# Mutating a nanobody against uroporphyrinogen-III C-methyltransferase

Target, bacterial uroporphyrinogen-III C-methyltransferase: MAEIRIKRVYETPTENDGFRVLVDRLWPRGISKEHAALADWWKDIAPSPELRKWFGHKAENFAEFTEKYRTELSTGSAAPAHMKTAAEHLAKGENVTLLYGAKDPKLNQAVVLRDWMNGMMDK

Starting nanobody, numbered sequentially rather than by an antibody scheme: EVQLVESGGGLVQPGRSLTLSCAASGSISSIGLMGWYRQAPGKQRELVAAIVAKVLAYADSVKGRFTISRDNAKNSIYLQMNSLRPEDTALYYCARILFSRSARYYWGQGTQVTVSS

Backbone model:
């Protein structure tokens, strides 16, 4: 079943990951290009540096971070081409895996991006 | 709940054309991916053509010969198949996929297309 997944970049790649894409703005520390096994790096879709700094991975800020990041996705110029690439893979039955470096599996931008992309696919 | 009903299959000679239709019933507030997939005997189901996020996707083997289109007012998609070849022979399925609700797949029963001289 083809879907958009999220996965921490440090976890072992599998064939079921499909199209593997990094959605951090900066390269994650402690991982080589070979181990990351990326198909692409969508650094321009990541939250702005200012928004990331403001969020600070604080749980009390996550709701507002989510709304602000979704606004960046909807009003910026980065998402359309990446949405097209994702749509093509999904139509062919290939998973799209959004890779992130953050330690918190729930309070991170990849969660927000996956949910936003899923909503846009269903429009 | 959405039901998908395909029509338009049949037996045709090579070089001829067919139009497949797929009507979706029920309430559609989210459209998702809608498209055509096919399965030949002994092969896995494969993409033919789909529309998702305003993107058109085609299998390489049909590009330039097949055209997918959509009529939102009728909740329908169409597959215009031109220059048909024997290798296009398959059971053609209409499909709908929703992504925001735990990847929901909806399939029609399929319509047979047979291209033979």
């Amino acid at each position: 079943m083809a879907e958009i997944r999220i996965k921490r970049v440090y976890e072992t790649p599998t064939e079921n990951d499909g199209f593997r894409v990094l959605v951090d703005r900066l390269w994650p520390r402690g991982i080589s290009k070979e181990h990351a096994a990326l198909a692409d790096w969508w650094k321009d879709i990541a939250p702005s540096p200012e928004l990331r700094k403001w969020f600070g991975h604080k749980a009390e800020n996550f709701a507002e971070f989510t709304e602000k990041y979704r606004t960046e996705l909807s009003t910026g110029s980065a998402a359309p081409a990446h949405m097209k690439t994702a749509a093509e893979h999904l139509a062919k039955g290939e998973n799209v895996t959004l890779l992130y470096g953050a330690k918190d599996p729930k309070l991170n931008q990849a969660v927000v991006l996956r949910d936003w992309m899923n909503g846009m696919m269903d429009k | 709940e959405v039901q998908l009903v395909e029509s338009g299959g049949g037996l045709v000679q090579p070089g001829r054309s067919l139009t497949l239709s797929c009507a979706a019933s029920g309430s559609i507030s989210s459209i998702g991916l809608m498209g055509w997939y096919r399965q030949a005997p002994g092969k896995q189901r494969e993409l033919v053509a789909a529309i998702v996020a305003k993107v058109l996707a085609y299998a390489d083997s049909v590009k330039g010969r097949f055209t997918i289109s959509r009529d939102n007012a009728k909740n329908s998609i169409y597959l215009q198949m031109n220059s048909l070849r024997p290798e296009d022979t398959a059971l053609y399925y209409c499909a709908r996929i929703l992504f925001s609700r735990s990847a929901r797949y909806y399939w029609g029963q399929g319509t047979q297309v047979t291209v033979s001289s």

All structures and outcomes here are computed predictions, with no laboratory measurement behind them.

## p.Ser30Gly

Does p.Ser30Gly in the nanobody compromise recognition of the target?

Yes, predicted recognition falls far below that of the parent, meaning the best design so far. In the parent, CDR1 Ser30 rests against target Asp122, while the mutant has no reliable placement. Glycine removes the side chain and may loosen the loop.

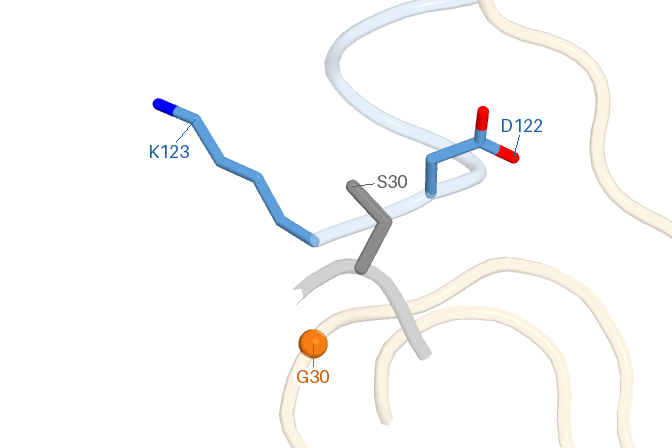
The p.Ser30Gly mutant is overlaid on the parent's pose near target Asp122 and Lys123, with the old side chain gray, the new residue orange and the target blue. Dashes in these pictures mark polar contacts in a single prediction; the text follows the consensus of the predictions, so the two can differ.

## p.Ile31Arg/p.Leu98Gln

Could p.Ile31Arg/p.Leu98Gln boost binding?

No, it is predicted to reduce binding. CDR1 Ile31 makes a backbone-to-backbone hydrogen bond with target Asp122, and CDR3 Leu98 lies against the same residue. Their polar replacements only graze it, and binder Gly32 also loses its backbone bond there. That looser hold may explain the decline.

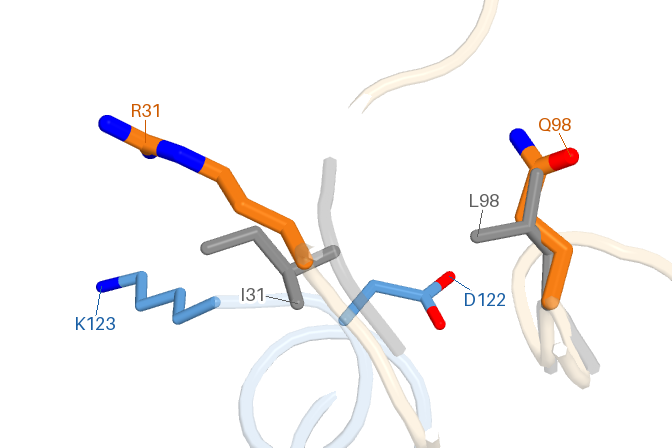
The p.Ile31Arg/p.Leu98Gln mutations appear with target Asp122 and Lys123.

## p.Gly32Tyr/p.Phe99Leu

Is p.Gly32Tyr/p.Phe99Leu a gain, a loss or neutral for binding?

A large predicted loss, with no dependable pose. The parent's Gly32 bonds to the backbone of target Asp122, and its CDR3 Phe99 nestles against target Leu90, Asn118 and Met121. Tyrosine may crowd the first site, or leucine may underfill the second.

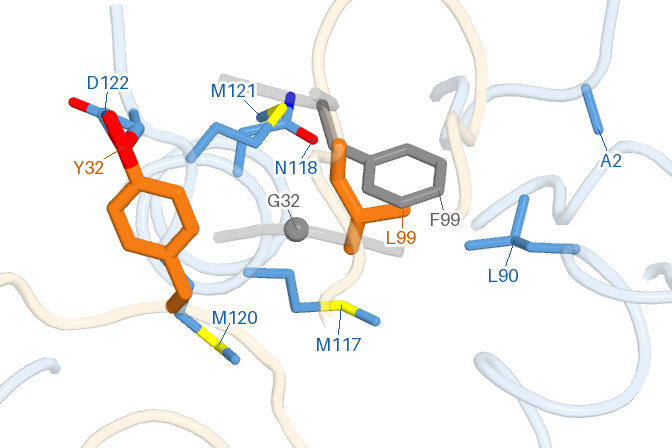
The p.Gly32Tyr/p.Phe99Leu mutations appear with target Leu90, Asn118, Met121 and Asp122.

## p.Ile31Tyr/p.Leu98Arg

Does p.Ile31Tyr/p.Leu98Arg lose or gain affinity relative to the parent?

It loses much of its predicted affinity. Both original residues contact target Asp122. Arginine could in principle pair with that acid, but no credible complex emerges to show such a bridge or to separate the two mutations.

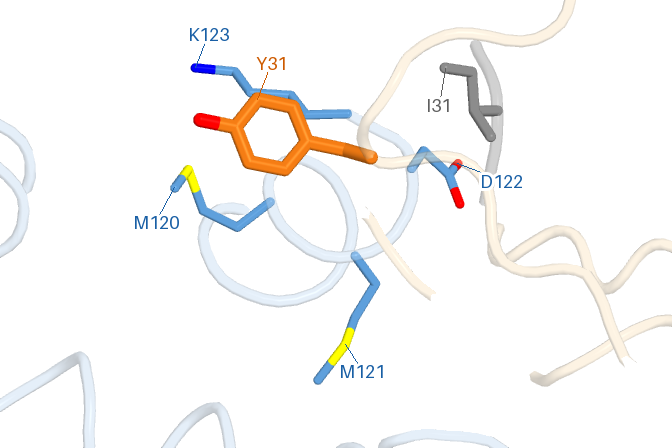
The p.Ile31Tyr mutation is overlaid on the parent's pose near target Met121, Asp122 and Lys123.

## p.Phe99Pro/p.Tyr105Glu

Does p.Phe99Pro/p.Tyr105Glu bind more tightly than the parent?

No, it is predicted to bind far less tightly, and its position is uncertain. Binder Phe99 supplies nonpolar packing and a backbone hydrogen bond to target Asp122, while CDR3 Tyr105 touches target Met1 and bonds to the backbone of target Ala2. Both rings disappear, and proline may also distort the loop.

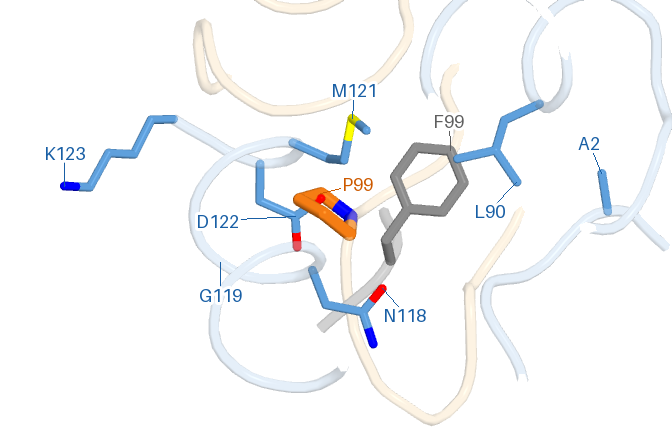
The p.Phe99Pro mutation is overlaid on the parent's pose near target Leu90, Asn118, Met121 and Asp122.

## p.Leu98Gly

Would p.Leu98Gly be preferred over the parent for engaging the target?

No, the parent is expected to bind far better. Removing the leucine side chain that leans on target Asp122 is enough to leave the pose unresolved. Bulk here probably supports that contact or the shape of CDR3.

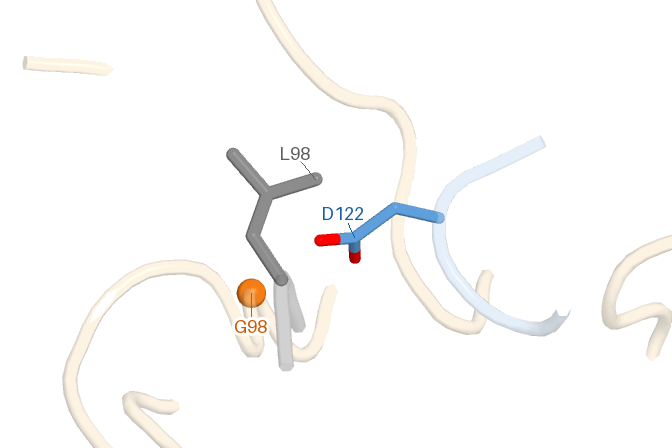
The p.Leu98Gly mutation appears with target Asp122.

## p.Gly32Ile/p.Leu33Met

Does p.Gly32Ile/p.Leu33Met compromise recognition?

Yes, severely, according to the prediction, which yields no trustworthy complex. In the parent, Gly32 meets the backbone of target Asp122 and Leu33 touches target Ala91. Branched isoleucine may obstruct the close backbone approach, though methionine could contribute too.

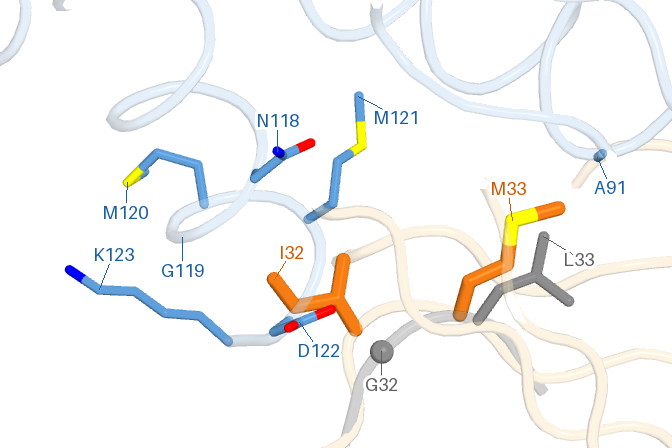
The p.Gly32Ile/p.Leu33Met mutant is overlaid on the parent's pose near target Ala91 and Asp122.

## p.Gly32Ile/p.Ala53Ile

Could p.Gly32Ile/p.Ala53Ile strengthen binding?

No, modelled binding drops sharply and no clear pose remains. Two small binder residues grow at once: Gly32 beside target Asp122, and CDR2 Ala53 against target Met121. Either site may lack room for isoleucine.

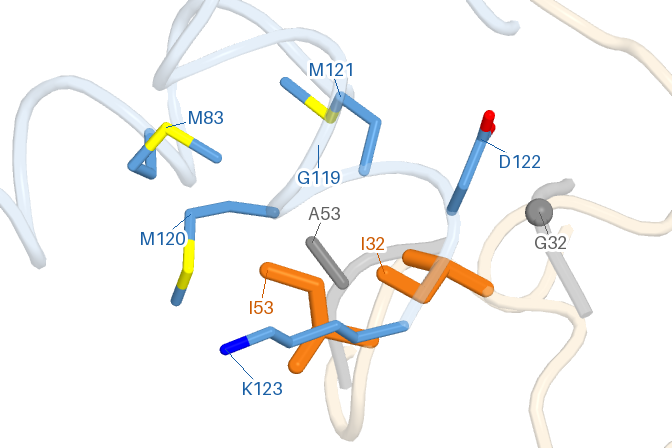
The p.Gly32Ile/p.Ala53Ile mutant is overlaid on the parent's pose near target Met83, Met121 and Asp122.

## p.Ser100Leu

Does p.Ser100Leu count as a gain, a loss or neutral?

A predicted loss. CDR3 Ser100 hydrogen-bonds to target Asp122 through both backbone and hydroxyl. Leucine keeps the backbone bond and lies against target Asn118 and Asp122, but this packing apparently cannot replace a polar partner for the acid.

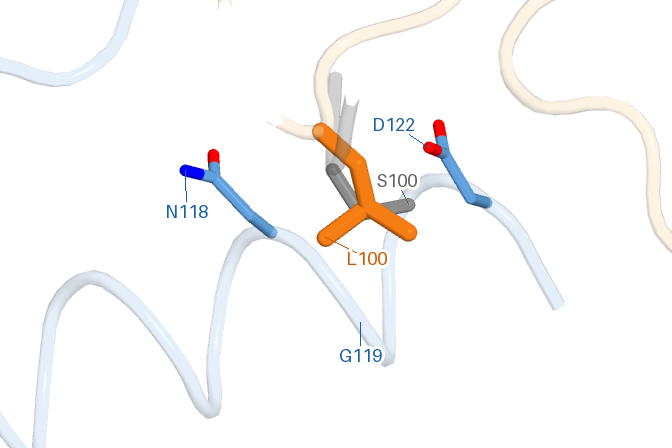
The p.Ser100Leu mutation appears with target Asn118, Gly119 and Asp122.

## p.Leu98Phe

Is affinity lost or gained with p.Leu98Phe?

Predicted affinity is gained, and this mutant becomes the parent. Phenylalanine sits against target Asp122 just as leucine does, so the contacts alone do not explain the gain. The larger, stiffer side chain may fill the space better or steady CDR3.

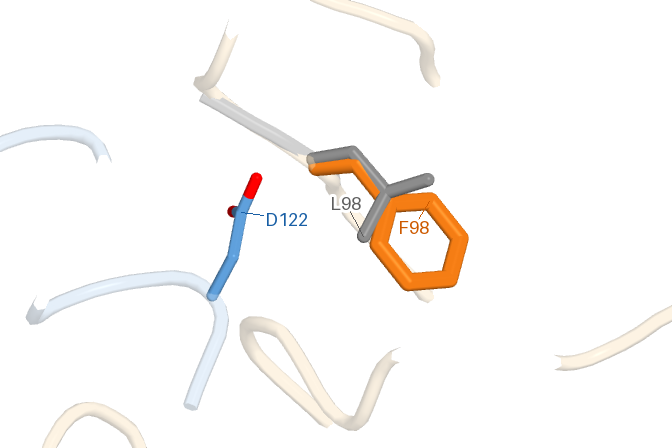
The p.Leu98Phe mutation appears with target Asp122.

## p.Arg104Lys/p.Tyr105Gly

Does p.Arg104Lys/p.Tyr105Gly hold the target more tightly than the parent does?

No, its computed binding is far weaker, with no reliable pose. Binder Arg104 only brushes target Asp122, and lysine retains its charge. Glycine removes the tyrosine that reaches target Met1 and Ala2, the likelier cause, although the pair does not isolate it.

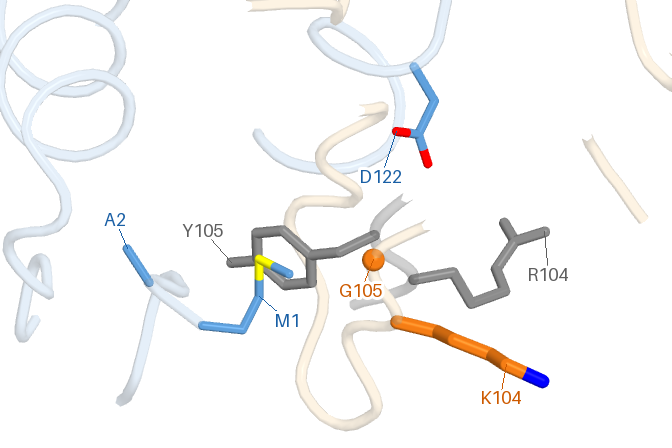
The p.Arg104Lys/p.Tyr105Gly mutations appear with target Met1, Ala2 and Asp122.

## p.Ile31Ala/p.Gly32His

Would p.Ile31Ala/p.Gly32His be favored over the parent?

No, predictions strongly favor the parent and cannot place the mutant securely. Both original residues bond to the backbone of target Asp122, and in this parent Ile31 also touches target Lys123. Alanine may give up that packing, while histidine may crowd the backbones.

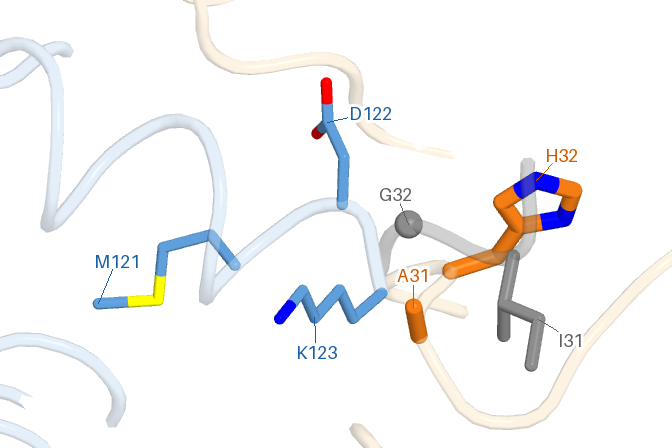
The p.Ile31Ala/p.Gly32His mutant is overlaid on the parent's pose near target Met121, Asp122 and Lys123.

## p.Ala50Leu/p.Val55Trp

Does p.Ala50Leu/p.Val55Trp impair recognition?

Yes, predicted recognition suffers greatly and the pose is undetermined. In the parent's CDR2, Ala50 skims target Ala91, and Val55 rests on target Lys84 and Ala87. Added bulk may crowd this helical surface, but the pair does not reveal which mutation is responsible.

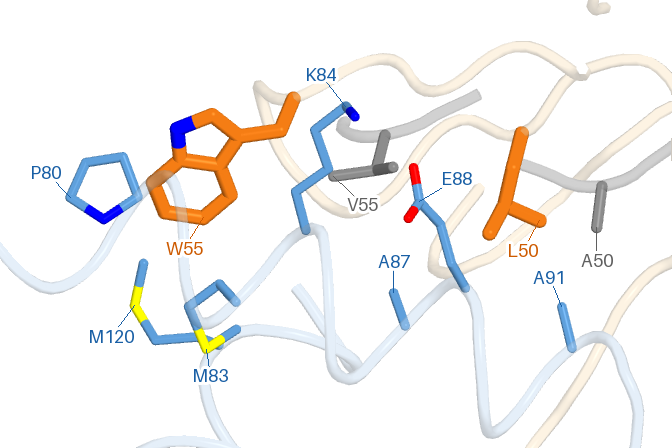
The p.Ala50Leu/p.Val55Trp mutations appear with target Lys84, Ala87 and Ala91.

## p.Gly32Lys/p.Ala53Ile

Could p.Gly32Lys/p.Ala53Ile enhance binding?

No, binding is expected to fall steeply, with no convincing complex. The original residues contact target Asp122 and Met121, respectively. Although lysine complements the acid's charge, Gly32 works through its backbone, where small size may matter more. Isoleucine may share the blame.

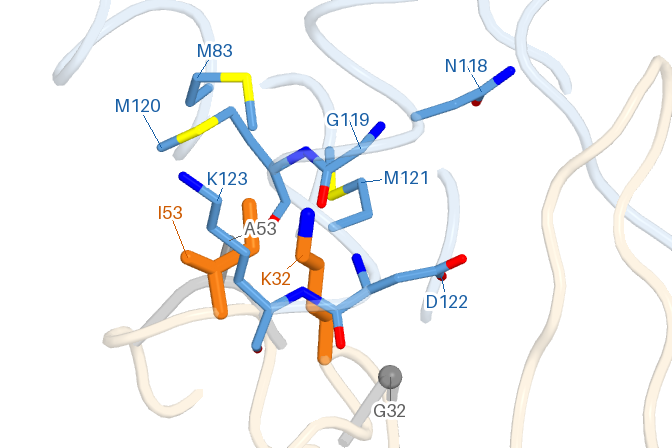
The p.Gly32Lys/p.Ala53Ile mutant is overlaid on the parent's pose near target Met83, Met121 and Asp122.

## p.Tyr105Glu

Is p.Tyr105Glu a gain, a loss or neutral?

A large predicted loss, leaving no dependable placement. Tyrosine offers a ring to target Met1 and a hydrogen bond to the backbone of target Ala2. Shorter, charged glutamate probably cannot do both in the parent's pose.

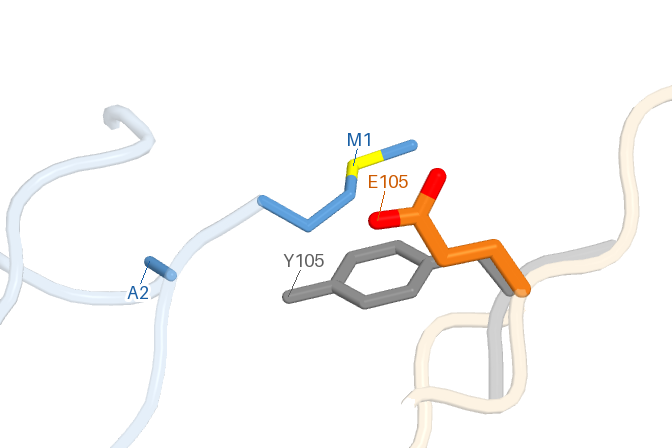
The p.Tyr105Glu mutant is overlaid on the parent's pose near target Met1 and Ala2.

## p.Val52Phe/p.Phe98Gly

Does p.Val52Phe/p.Phe98Gly lose or gain affinity?

It loses heavily in predicted affinity, and the pose shifts. CDR2 Val52 touches target Ala87 and Met121, whereas phenylalanine keeps only Met121, and binder Gly98 hardly reaches target Asp122.

Binder Ser30 and Ile31 lose their contacts with that aspartate, and Ile31 leaves target Lys123. Binder Ser30, Leu33 and Leu56 gain contacts with target Lys123, Ala87 and Lys84, respectively, apparently without compensating.

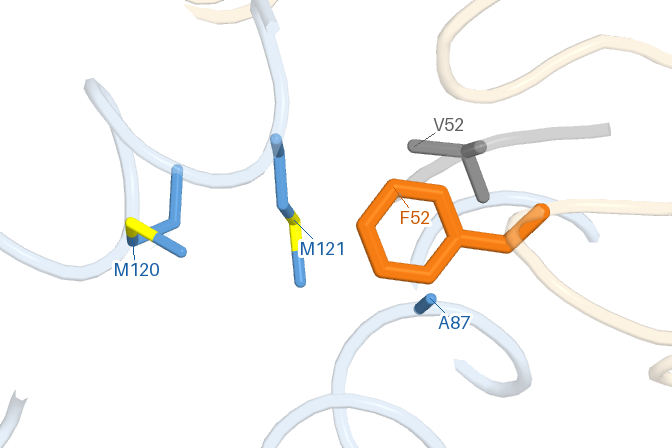
The p.Val52Phe mutation appears with target Ala87, Met120 and Met121.

## p.Ser30Gly/p.Phe99Tyr

Does p.Ser30Gly/p.Phe99Tyr bind more tightly than the parent?

Yes, it is predicted to, and it becomes the new parent. Binder Tyr99 preserves phenylalanine's contacts with target Leu90, Asn118, Met121 and Asp122, while binder Gly30 keeps little of serine's contact with the aspartate.

These contacts do not explain the gain. Since p.Ser30Gly alone badly harms the starting design, its effect appears to depend on context, perhaps on the binder's Phe98 or Tyr99.

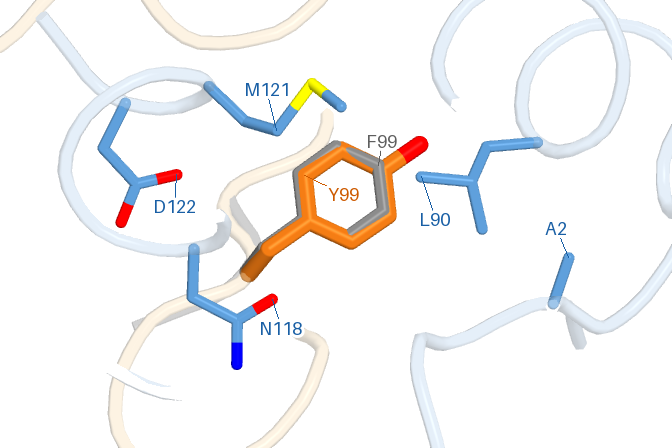
The p.Phe99Tyr mutation appears with target Leu90, Asn118, Met121 and Asp122.

## p.Ile31Lys/p.Tyr105Glu

Would p.Ile31Lys/p.Tyr105Glu be preferred over the parent?

No, predicted binding is about equal, so the parent stays. The mutant adopts a different pose. Binder position 31 trades target Asp122 and Lys123 for a hydrogen bond to the backbone of target Met121. Position 105 leaves target Met1 and Ala2 for a salt bridge with target Lys84, close to the like-charged target Glu88. This rearrangement may explain why glutamate is tolerated here.

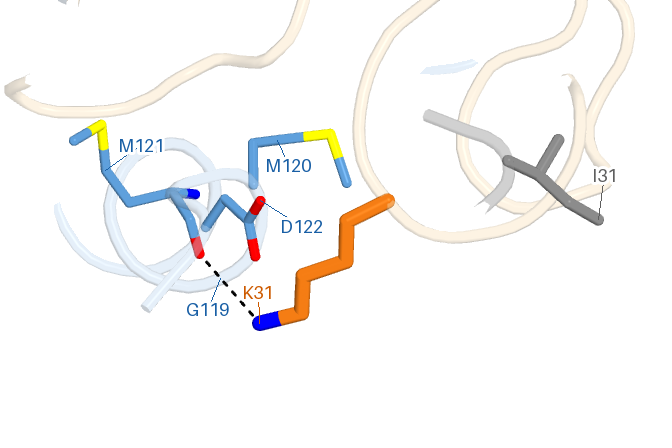
The p.Ile31Lys mutation appears near target Met121 and Asp122, with the parent overlaid on the mutant's pose.

## p.Val55Trp/p.Ala57Ile

Does p.Val55Trp/p.Ala57Ile compromise recognition?

No, predicted recognition improves, and both mutations are kept. Where binder Val55 touches target Lys84 and Ala87, tryptophan spans Pro80, Met83 and Lys84. Where binder Ala57 grazes target Ala91, isoleucine covers Ala87, Glu88 and Ala91.

Broader coverage of the helix seems to outweigh binder Val52 leaving target Ala87 and binder Ala53 leaving target Met121. Tryptophan can therefore fit, suggesting that its earlier failure involves p.Ala50Leu or a difference in context.

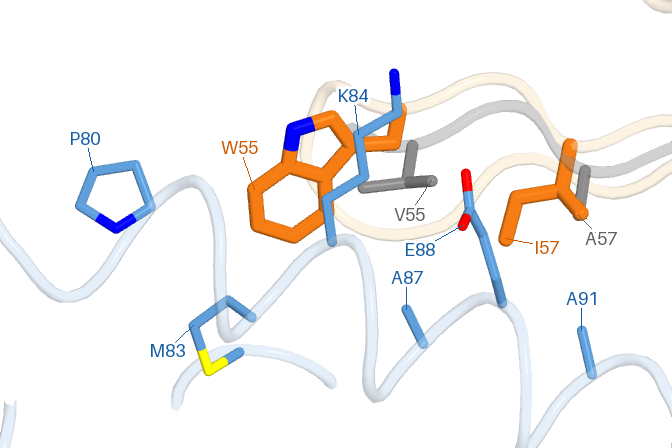
The p.Val55Trp/p.Ala57Ile mutations appear with target Pro80, Met83, Lys84, Ala87, Glu88 and Ala91.

## p.Ser30Gly/p.Val55Trp/p.Ala57Ile/p.Leu98Phe/p.Phe99Tyr

The best design overall carries these five mutations, has a confidently modelled interface and is predicted to bind far better than the start.

Its sequence: EVQLVESGGGLVQPGRSLTLSCAASGSISGIGLMGWYRQAPGKQRELVAAIVAKWLIYADSVKGRFTISRDNAKNSIYLQMNSLRPEDTALYYCARIFYSRSARYYWGQGTQVTVSS

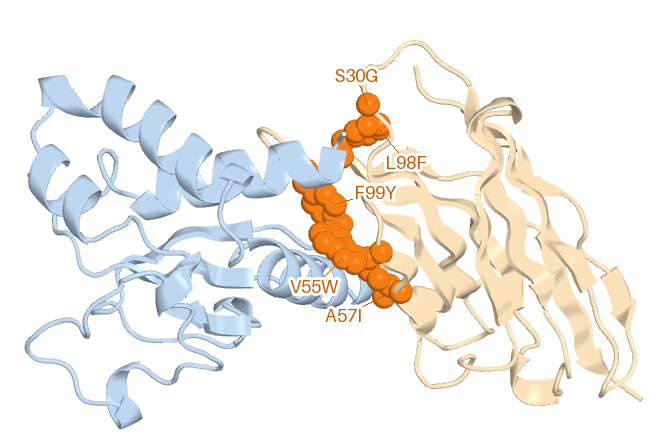
The final complex shows the target in pale blue and the binder in pale orange, with side chains that differ from the start as orange spheres.

What does this target want from a binder?

The predictions favor a close hold around target Asp122. Binder Ile31 and Gly32 pair with its backbone, Ser100 offers a small hydrogen-bonding side chain, and Phe98 adds aromatic bulk. They also favor aromatic residues at binder position 99, against target Leu90, Asn118 and Met121, and at 105, against target Met1 and Ala2.

Along the helical surface from target Pro80 to Lys92, they favor the large hydrophobic binder pair Trp55 and Ile57. Binder Leu33 and framework Leu47 flank target Ala91, and framework Tyr37 hydrogen-bonds to its backbone.

They disfavor glycine at binder position 98, leucine at 100 and, in this pose, losing the tyrosine at 105. Every mutant that enlarges binder Gly32 or removes the aromatic ring at 99 also fares far worse, though each carries a second mutation.